Our target is a Y4mF family transcriptional regulator from Alteromonadales, and this is its sequence: MLLEAKDTKTIGRIAKIVRQQQELDQTTAGAFAGCGINFVSQFENGKPTVQLEKALNVLNALGIRVYLDIPDSVSSNKLTELTGQSNHE

The site is a patch of helices and neighbouring loops, and facing it is a nanobody that starts out as: QVQLVESGGGLVQPGGSLRLSCAASGFTLGDYTNYWVRQAPGKGPEWLSHMKPGRNTAKYTDSVKGRFTISRDNAKNTLYLQMNSLKPDDTAVYYCVAFSDSPSETVYWGQGTQVTVSS

A model of the two together, with the target as the first chain:
Amino acid sequence: MLLEAKDTKTIGRIAKIVRQQQELDQTTAGAFAGCGINFVSQFENGKPTVQLEKALNVLNALGIRVYLDIPDSVSSNKLTELTGQSNHE
Amino acid sequence: QVQLVESGGGLVQPGGSLRLSCAASGFTLGDYTNYWVRQAPGKGPEWLSHMKPGRNTAKYTDSVKGRFTISRDNAKNTLYLQMNSLKPDDTAVYYCVAFSDSPSETVYWGQGTQVTVSS
Repeated sequence: MLLEAKDTKTIGRIAKIVRQQQELDQTTAGAFAGCGINFVSQFENGKPTVQLEKALNVLNALGIRVYLDIPDSVSSNKLTELTGQSNHE
Repeated sequence: QVQLVESGGGLVQPGGSLRLSCAASGFTLGDYTNYWVRQAPGKGPEWLSHMKPGRNTAKYTDSVKGRFTISRDNAKNTLYLQMNSLKPDDTAVYYCVAFSDSPSETVYWGQGTQVTVSS
């Protein structure tokens, strides 16, 4: 399922819901993401100044894949080369 | 030397069953929270089930509840996942994980065992 997440509050709340549905506590999620429980808690609560790399690591540890919906007017040749094969959706 | 080794994966038809094993060595499995996690092709990890230390109570994610059963044999230091009513969507690499945050964070992963559900 793809969800639009415009800000840290929405992304953080999605992460919390997904983690709790999988019966995973914050400490375990943090360990797998390579960050501490305090980061996981702050991220899930929507703190706007979190480190992007750590946020992505938490999302990945939860099984959440992140996609960028690129404007159709942008040439895709260089973007396709960068990713090798982009995963739309 | 600490090790987790999964086994029991394979090819099975839809509706079939498999029992996965995860043998631990170098540490006592029952002192850790034990998880089963799977990762399907092109998808992120999915946390399926766990058992906490000193407890026989199991927890499951909704997608496997009623079909999968986690258990632990402390005498054999082995974790199990009984998988019934298998579906093509269950196709993945299955990992066992042992986690503790006391006295310090310790995470052990197995190498994974492939389960393929296909006609």

Everything you'll hear is computed rather than measured: the complexes are models, and the binding outcomes are predictions drawn from them. Numbering runs sequentially along each chain, with no antibody scheme.

The target offers T27, T28, A31 and F32 on a helix, with E23 and L24 in the preceding loop. The nanobody lays CDR3 against that helix and CDR2 against the loop, while CDR1 touches both. Its framework joins in too, reaching as far as target A61, G63 and R65. Each mutant is built on the best design so far, which I'll call the baseline, and is compared with it.

Let's begin in CDR1. With Y35T, predicted binding comes out far weaker than the baseline's. The tyrosine rests against target L24 and T28 and hydrogen-bonds to T28, whereas the mutant has no reliable placement on the target. Threonine keeps a hydroxyl, but presumably lacks the reach and the broad face of the ring.

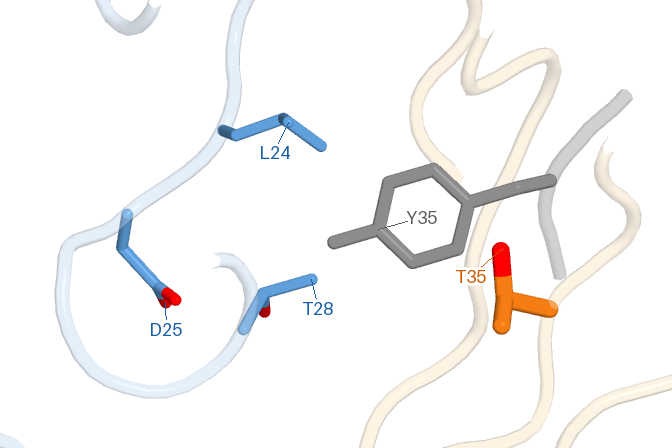
Binder swap Y35T beside target L24, D25 and T28, with the old side chain in gray, the new one in orange and the target's residues in blue. Only one of the repeated predictions is pictured each time, with dashes for its possible hydrogen bonds; the description keeps to bonds found in a majority of the models.

After V97L, in CDR3, the nanobody is expected to bind far more loosely. Valine sits against target F32, and with leucine no convincing complex forms. Both are hydrophobic, so the trouble may be shape, with too little room for a longer side chain.

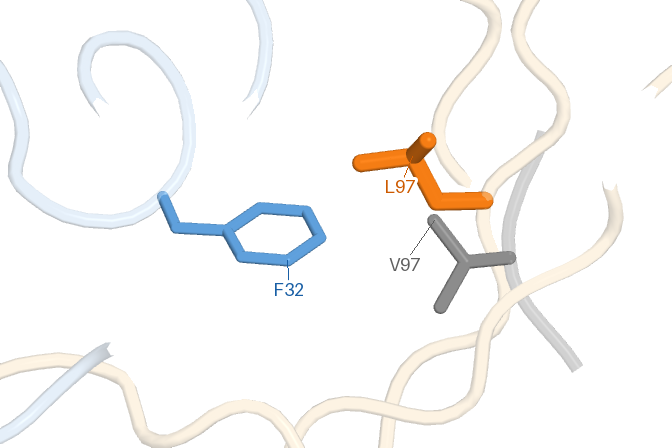
Binder swap V97L beside target F32.

The K59H mutant, in CDR2, looks like a worse binder in the prediction. Lysine lies against target E23, while histidine leaves the docking uncertain. A long, positive side chain plausibly suits that glutamate better than a shorter, mostly neutral ring.

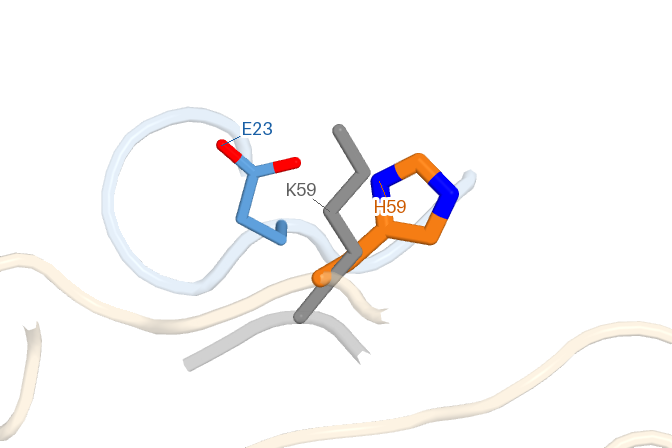
Binder swap K59H beside target E23.

With Y35V and F99D together, computed binding is far weaker. The tyrosine facing target L24 and T28 goes, along with the CDR3 phenylalanine covering target T27, T28 and A31, and no dependable arrangement remains. Losing that much aromatic surface is probably costly, but we can't divide the blame between the swaps.

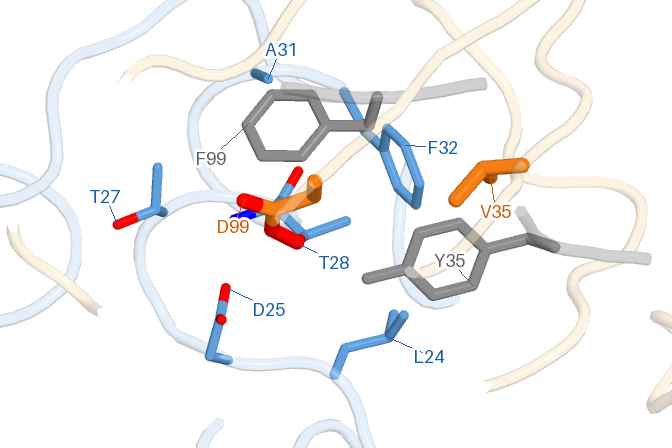
Binder swaps Y35V and F99D among target L24, D25, T27, T28, A31 and F32.

After V107I, in CDR3, the nanobody is predicted to bind tighter. Valine touches target F32; isoleucine keeps that contact and also reaches target A31. The extra carbon seems to cover more of this nonpolar patch while preserving valine's branching near the backbone. V107I joins the baseline.

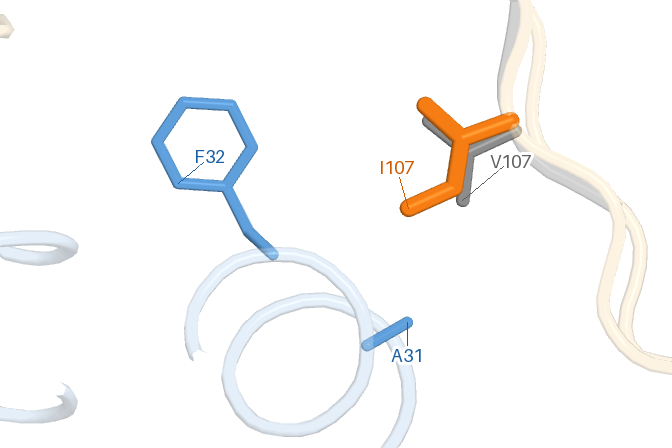
Binder swap V107I beside target A31 and F32.

The Y35R mutant is modelled as a far worse binder. In place of tyrosine's packing and hydrogen bond at target T28, we get no trustworthy complex. Arginine has length and can donate hydrogen bonds, but a flexible, charged chain is apparently a poor substitute next to target L24.

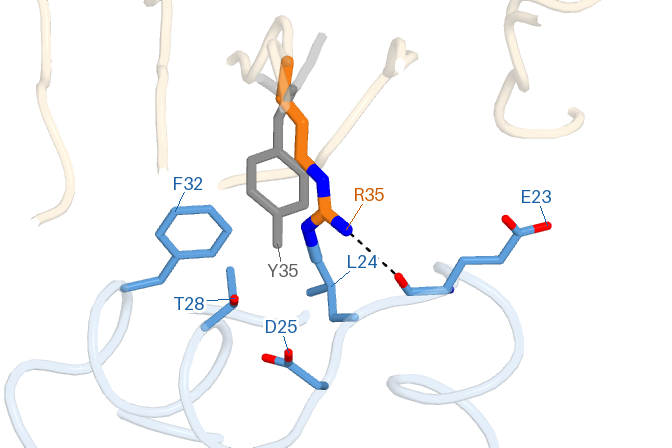
Binder swap Y35R among target E23, L24, D25, T28 and F32.

With Y35P and D101S, predicted binding comes out far weaker. In the baseline, the tyrosine meets target L24 and T28 and the CDR3 aspartate meets target T27; the mutant can't be placed with confidence. Proline removes the aromatic ring and may strain the backbone, though its effect can't be separated from serine's.

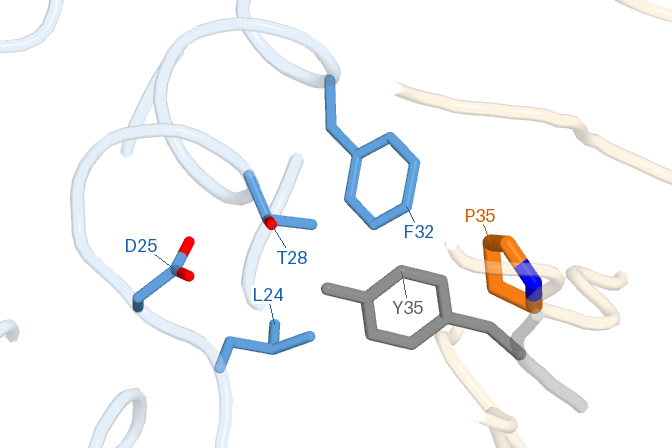
Binder swap Y35P beside target L24, D25, T28 and F32.

After F99M, we expect looser binding. Phenylalanine covers target T27, T28 and A31, while methionine touches target T28, A31 and F32. Elsewhere, binder Y35 picks up target F32, and binder D101 loses target T27. The packing thus moves away from T27, and a flexible, unbranched chain may hold this helix less firmly.

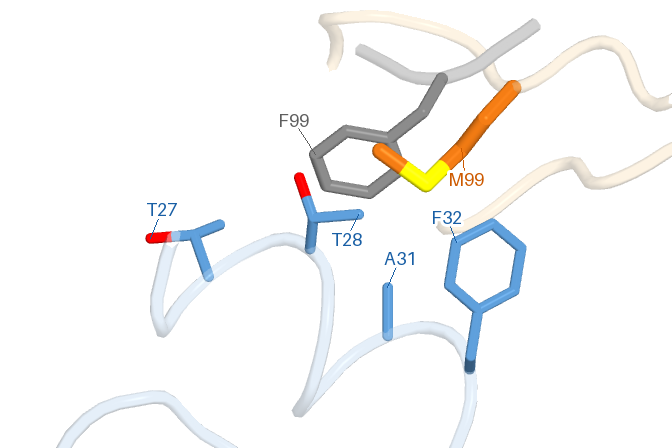
Binder swap F99M beside target T27, T28, A31 and F32.

The mutant combining Y35T and K59N looks far worse in the prediction. It replaces the residues facing target L24, T28 and E23, and yields no credible complex. Y35T was already very damaging alone, so we learn little about the asparagine.

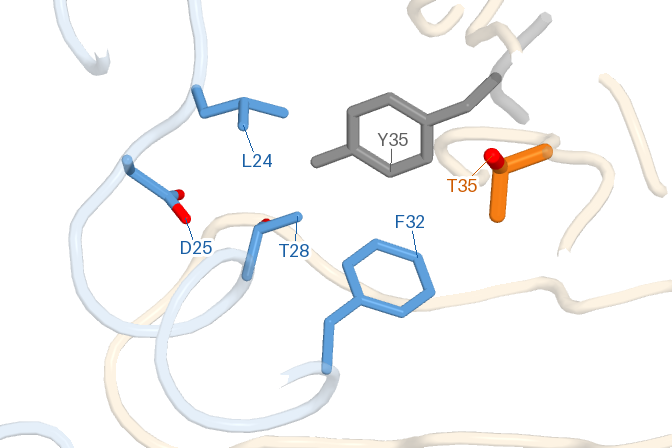
Binder swap Y35T beside target L24, D25, T28 and F32.

With D101L, computed binding comes out stronger than the baseline's. Leucine lies against target T27 just as aspartate does, although binder F99 gives up its own contact there. Threonine has a methyl group, and a nonpolar partner may suit it while avoiding the cost of partly burying a charge. We carry D101L forward alongside V107I.

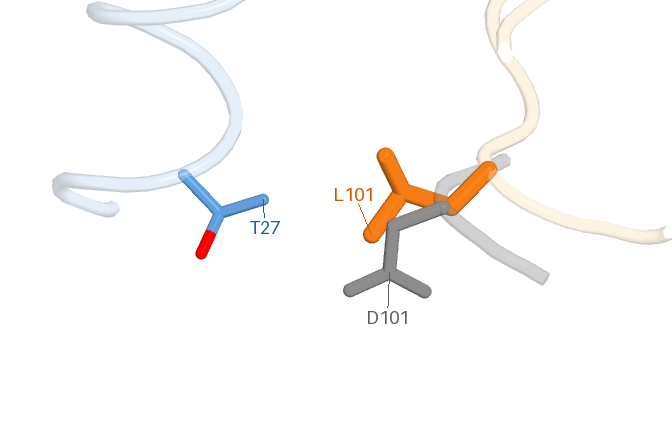
Binder swap D101L beside target T27.

After Y35F, the nanobody is predicted to bind far more loosely. Phenylalanine keeps the ring and lacks only the hydroxyl that bonds to target T28, yet the docking becomes unreliable. That suggests the hydroxyl matters in this baseline, whether through that particular bond or through its wider polar surroundings.

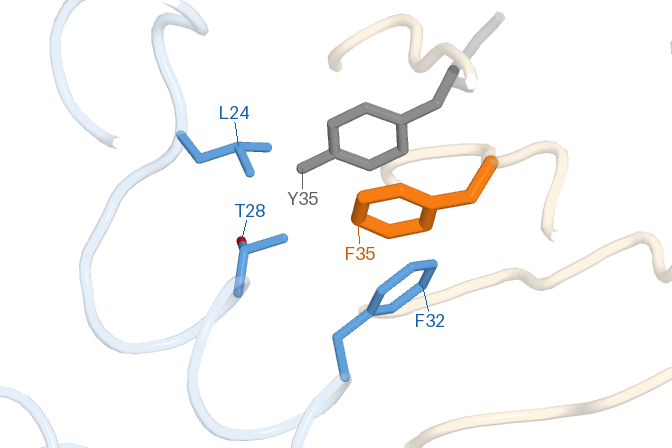
Binder swap Y35F beside target L24, T28 and F32.

The G54Y mutant, in CDR2, is modelled as neither a better nor a worse binder. Neither glycine nor tyrosine makes a lasting contact with the target, so the added ring probably has nothing to engage. The baseline keeps its glycine.

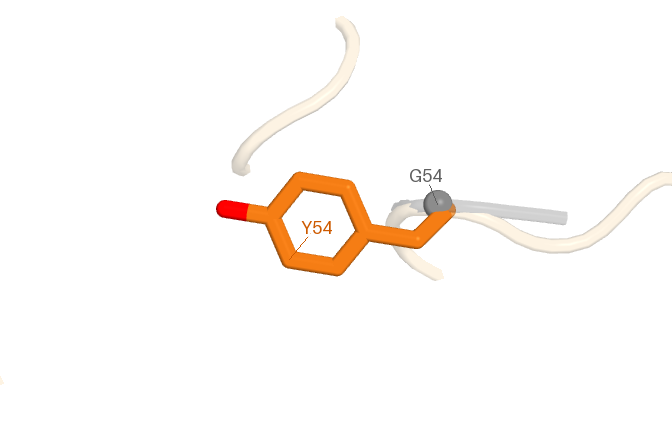
Binder swap G54Y, with no target residue close enough to be drawn.

With Y35N, predicted binding is far weaker. Tyrosine's contacts with target L24 and T28 give way to a complex too uncertain to interpret. Asparagine can form hydrogen bonds, but it is likely too short to do the work of a hydroxyl carried on a ring.

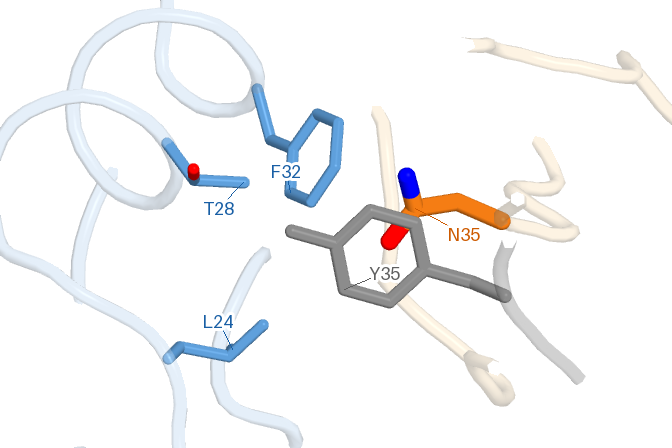
Binder swap Y35N beside target L24, T28 and F32.

After Y35I and K59H together, we expect far looser binding. The baseline uses these positions to meet target L24, T28 and E23, and the mutant finds no settled placement. K59H alone was unfavourable in an earlier baseline, and isoleucine has neither ring nor hydroxyl, so both may contribute.

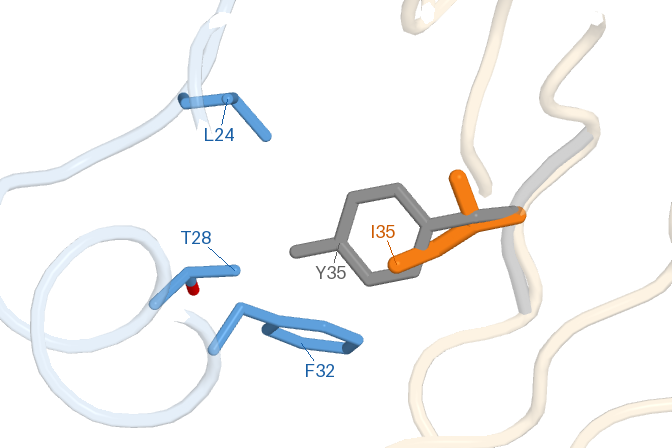
Binder swap Y35I beside target L24, T28 and F32, with the mutant laid onto the earlier design's pose.

The K52N mutant, in CDR2, looks like a far worse binder in the prediction. Lysine only grazes target D25, yet with asparagine there is no dependable complex. So slight a contact doesn't explain so large a loss. Attraction between the charges, or support for the binder's loop, would be a guess.

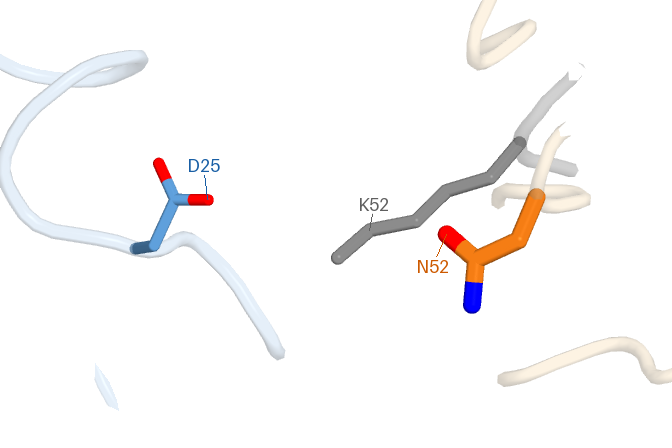
Binder swap K52N beside target D25.

With Y35H, computed binding comes out weaker. Histidine trades tyrosine's contacts at target L24 and T28 for target F32, and the whole nanobody shifts. Binder V37 now meets target F32, and the backbones of binder G44 and P45 hydrogen-bond to target N60. Meanwhile, binder P45 leaves target G63, and the backbone hydrogen bonds from binder G42 to target R65 and from binder W47 to target Q22 disappear. Tyrosine seems to help set how the framework sits.

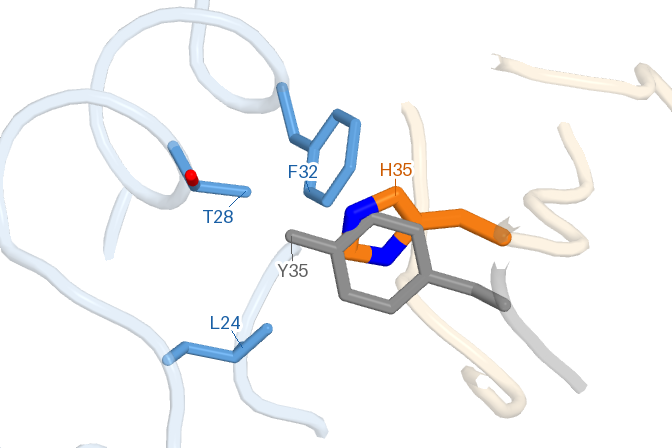
Binder swap Y35H beside target L24, T28 and F32.

After F99L and E105I, both in CDR3, the nanobody is predicted to bind tighter. In the current baseline, binder F99 touches target T28, A31 and F32, and leucine keeps T28 and F32. At binder position 105, isoleucine meets target A31, as glutamate does. Binder I107 loses target A31, and binder Y35 loses its hydrogen bond to target T28, so that bond is apparently dispensable here. A nonpolar neighbour may suit the alanine better than a charge, and leucine may fit compactly, but neither swap can take the credit alone. Both enter the baseline.

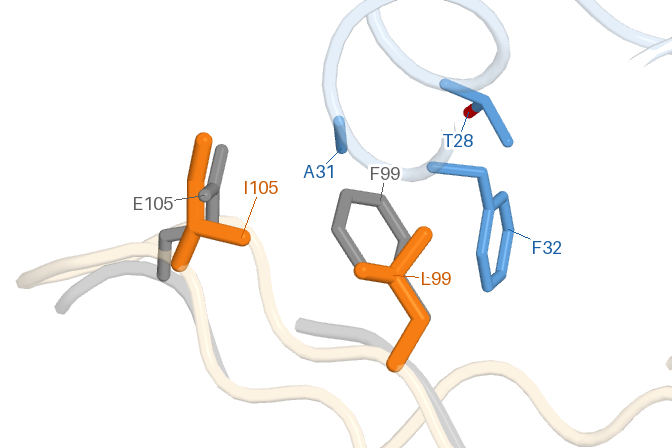
Binder swaps F99L and E105I beside target T28, A31 and F32.

The N56D mutant, in CDR2, looks about equal to the baseline in predicted binding. Neither side chain touches the target consistently, so the new negative charge probably lies too far away to matter. We keep the asparagine.

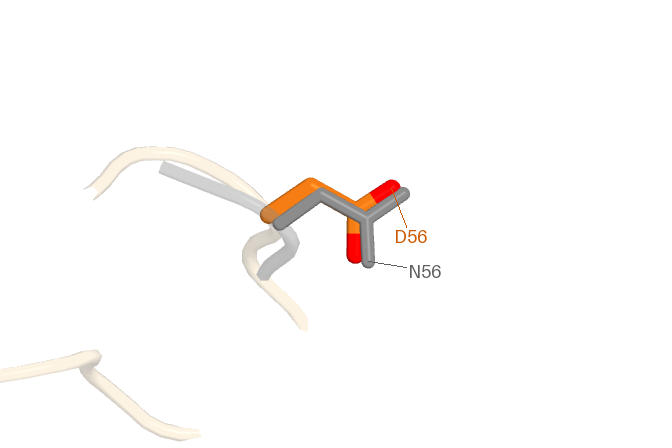
Binder swap N56D, with no target residue near enough to be drawn.

With L99S, predicted binding comes out far weaker. Leucine nestles against target T28 and F32, whereas serine only brushes T28. A small polar side chain presumably leaves this part of the helix poorly covered, and leucine stays.

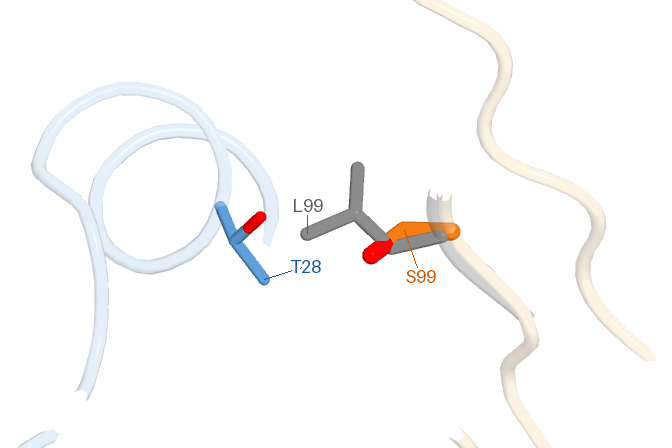
Binder swap L99S beside target T28, with the old binder laid onto the new pose.

The best design overall therefore carries F99L, D101L, E105I and V107I, all in CDR3. It is predicted to bind far better than the starting nanobody, and its interface is modelled with confidence. Here is its sequence: QVQLVESGGGLVQPGGSLRLSCAASGFTLGDYTNYWVRQAPGKGPEWLSHMKPGRNTAKYTDSVKGRFTISRDNAKNTLYLQMNSLKPDDTAVYYCVALSLSPSITIYWGQGTQVTVSS

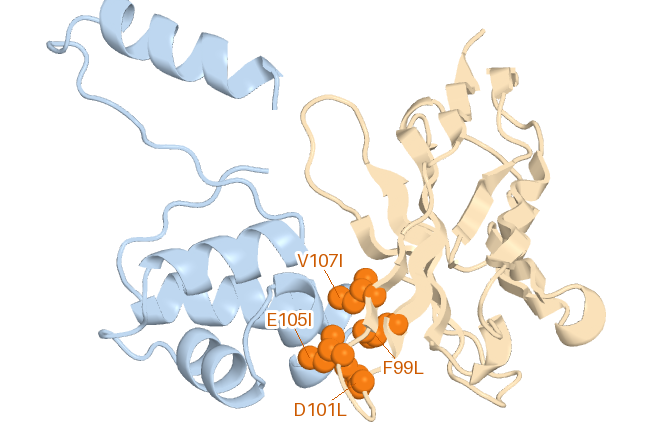
The whole final complex, with the target in pale blue, the binder in pale orange and the side chains that differ from the start as orange spheres.

So what does this target want? The predictions favor branched, hydrophobic CDR3 side chains along its helix: binder L101 on target T27, L99 on target T28 and F32, I105 on target A31, and V97 and I107 on target F32. Remember that the gain from L99 and I105 belongs to them as a pair. At binder position 35, which ends up against target L24 and F32, they favor tyrosine over every replacement tried. They also favor lysines at binder positions 52 and 59, near the target's acidic D25 and E23.

The framework carries part of the modelled interface too, although no swap tests it. Binder W47 lies against target Q22, L24 and F32 and hydrogen-bonds to target Q22 and A61. Binder W109 meets target F32, binder G42 and P45 engage target R65 and G63, and binder T61 and D62 reach target Q21.

On the binder, the predictions argue against replacing Y35, even with phenylalanine, against giving up either lysine, and against methionine or a small polar residue at position 99. They also warn against lengthening valine to leucine at position 97: added hydrophobic bulk seems to help only where the shape fits.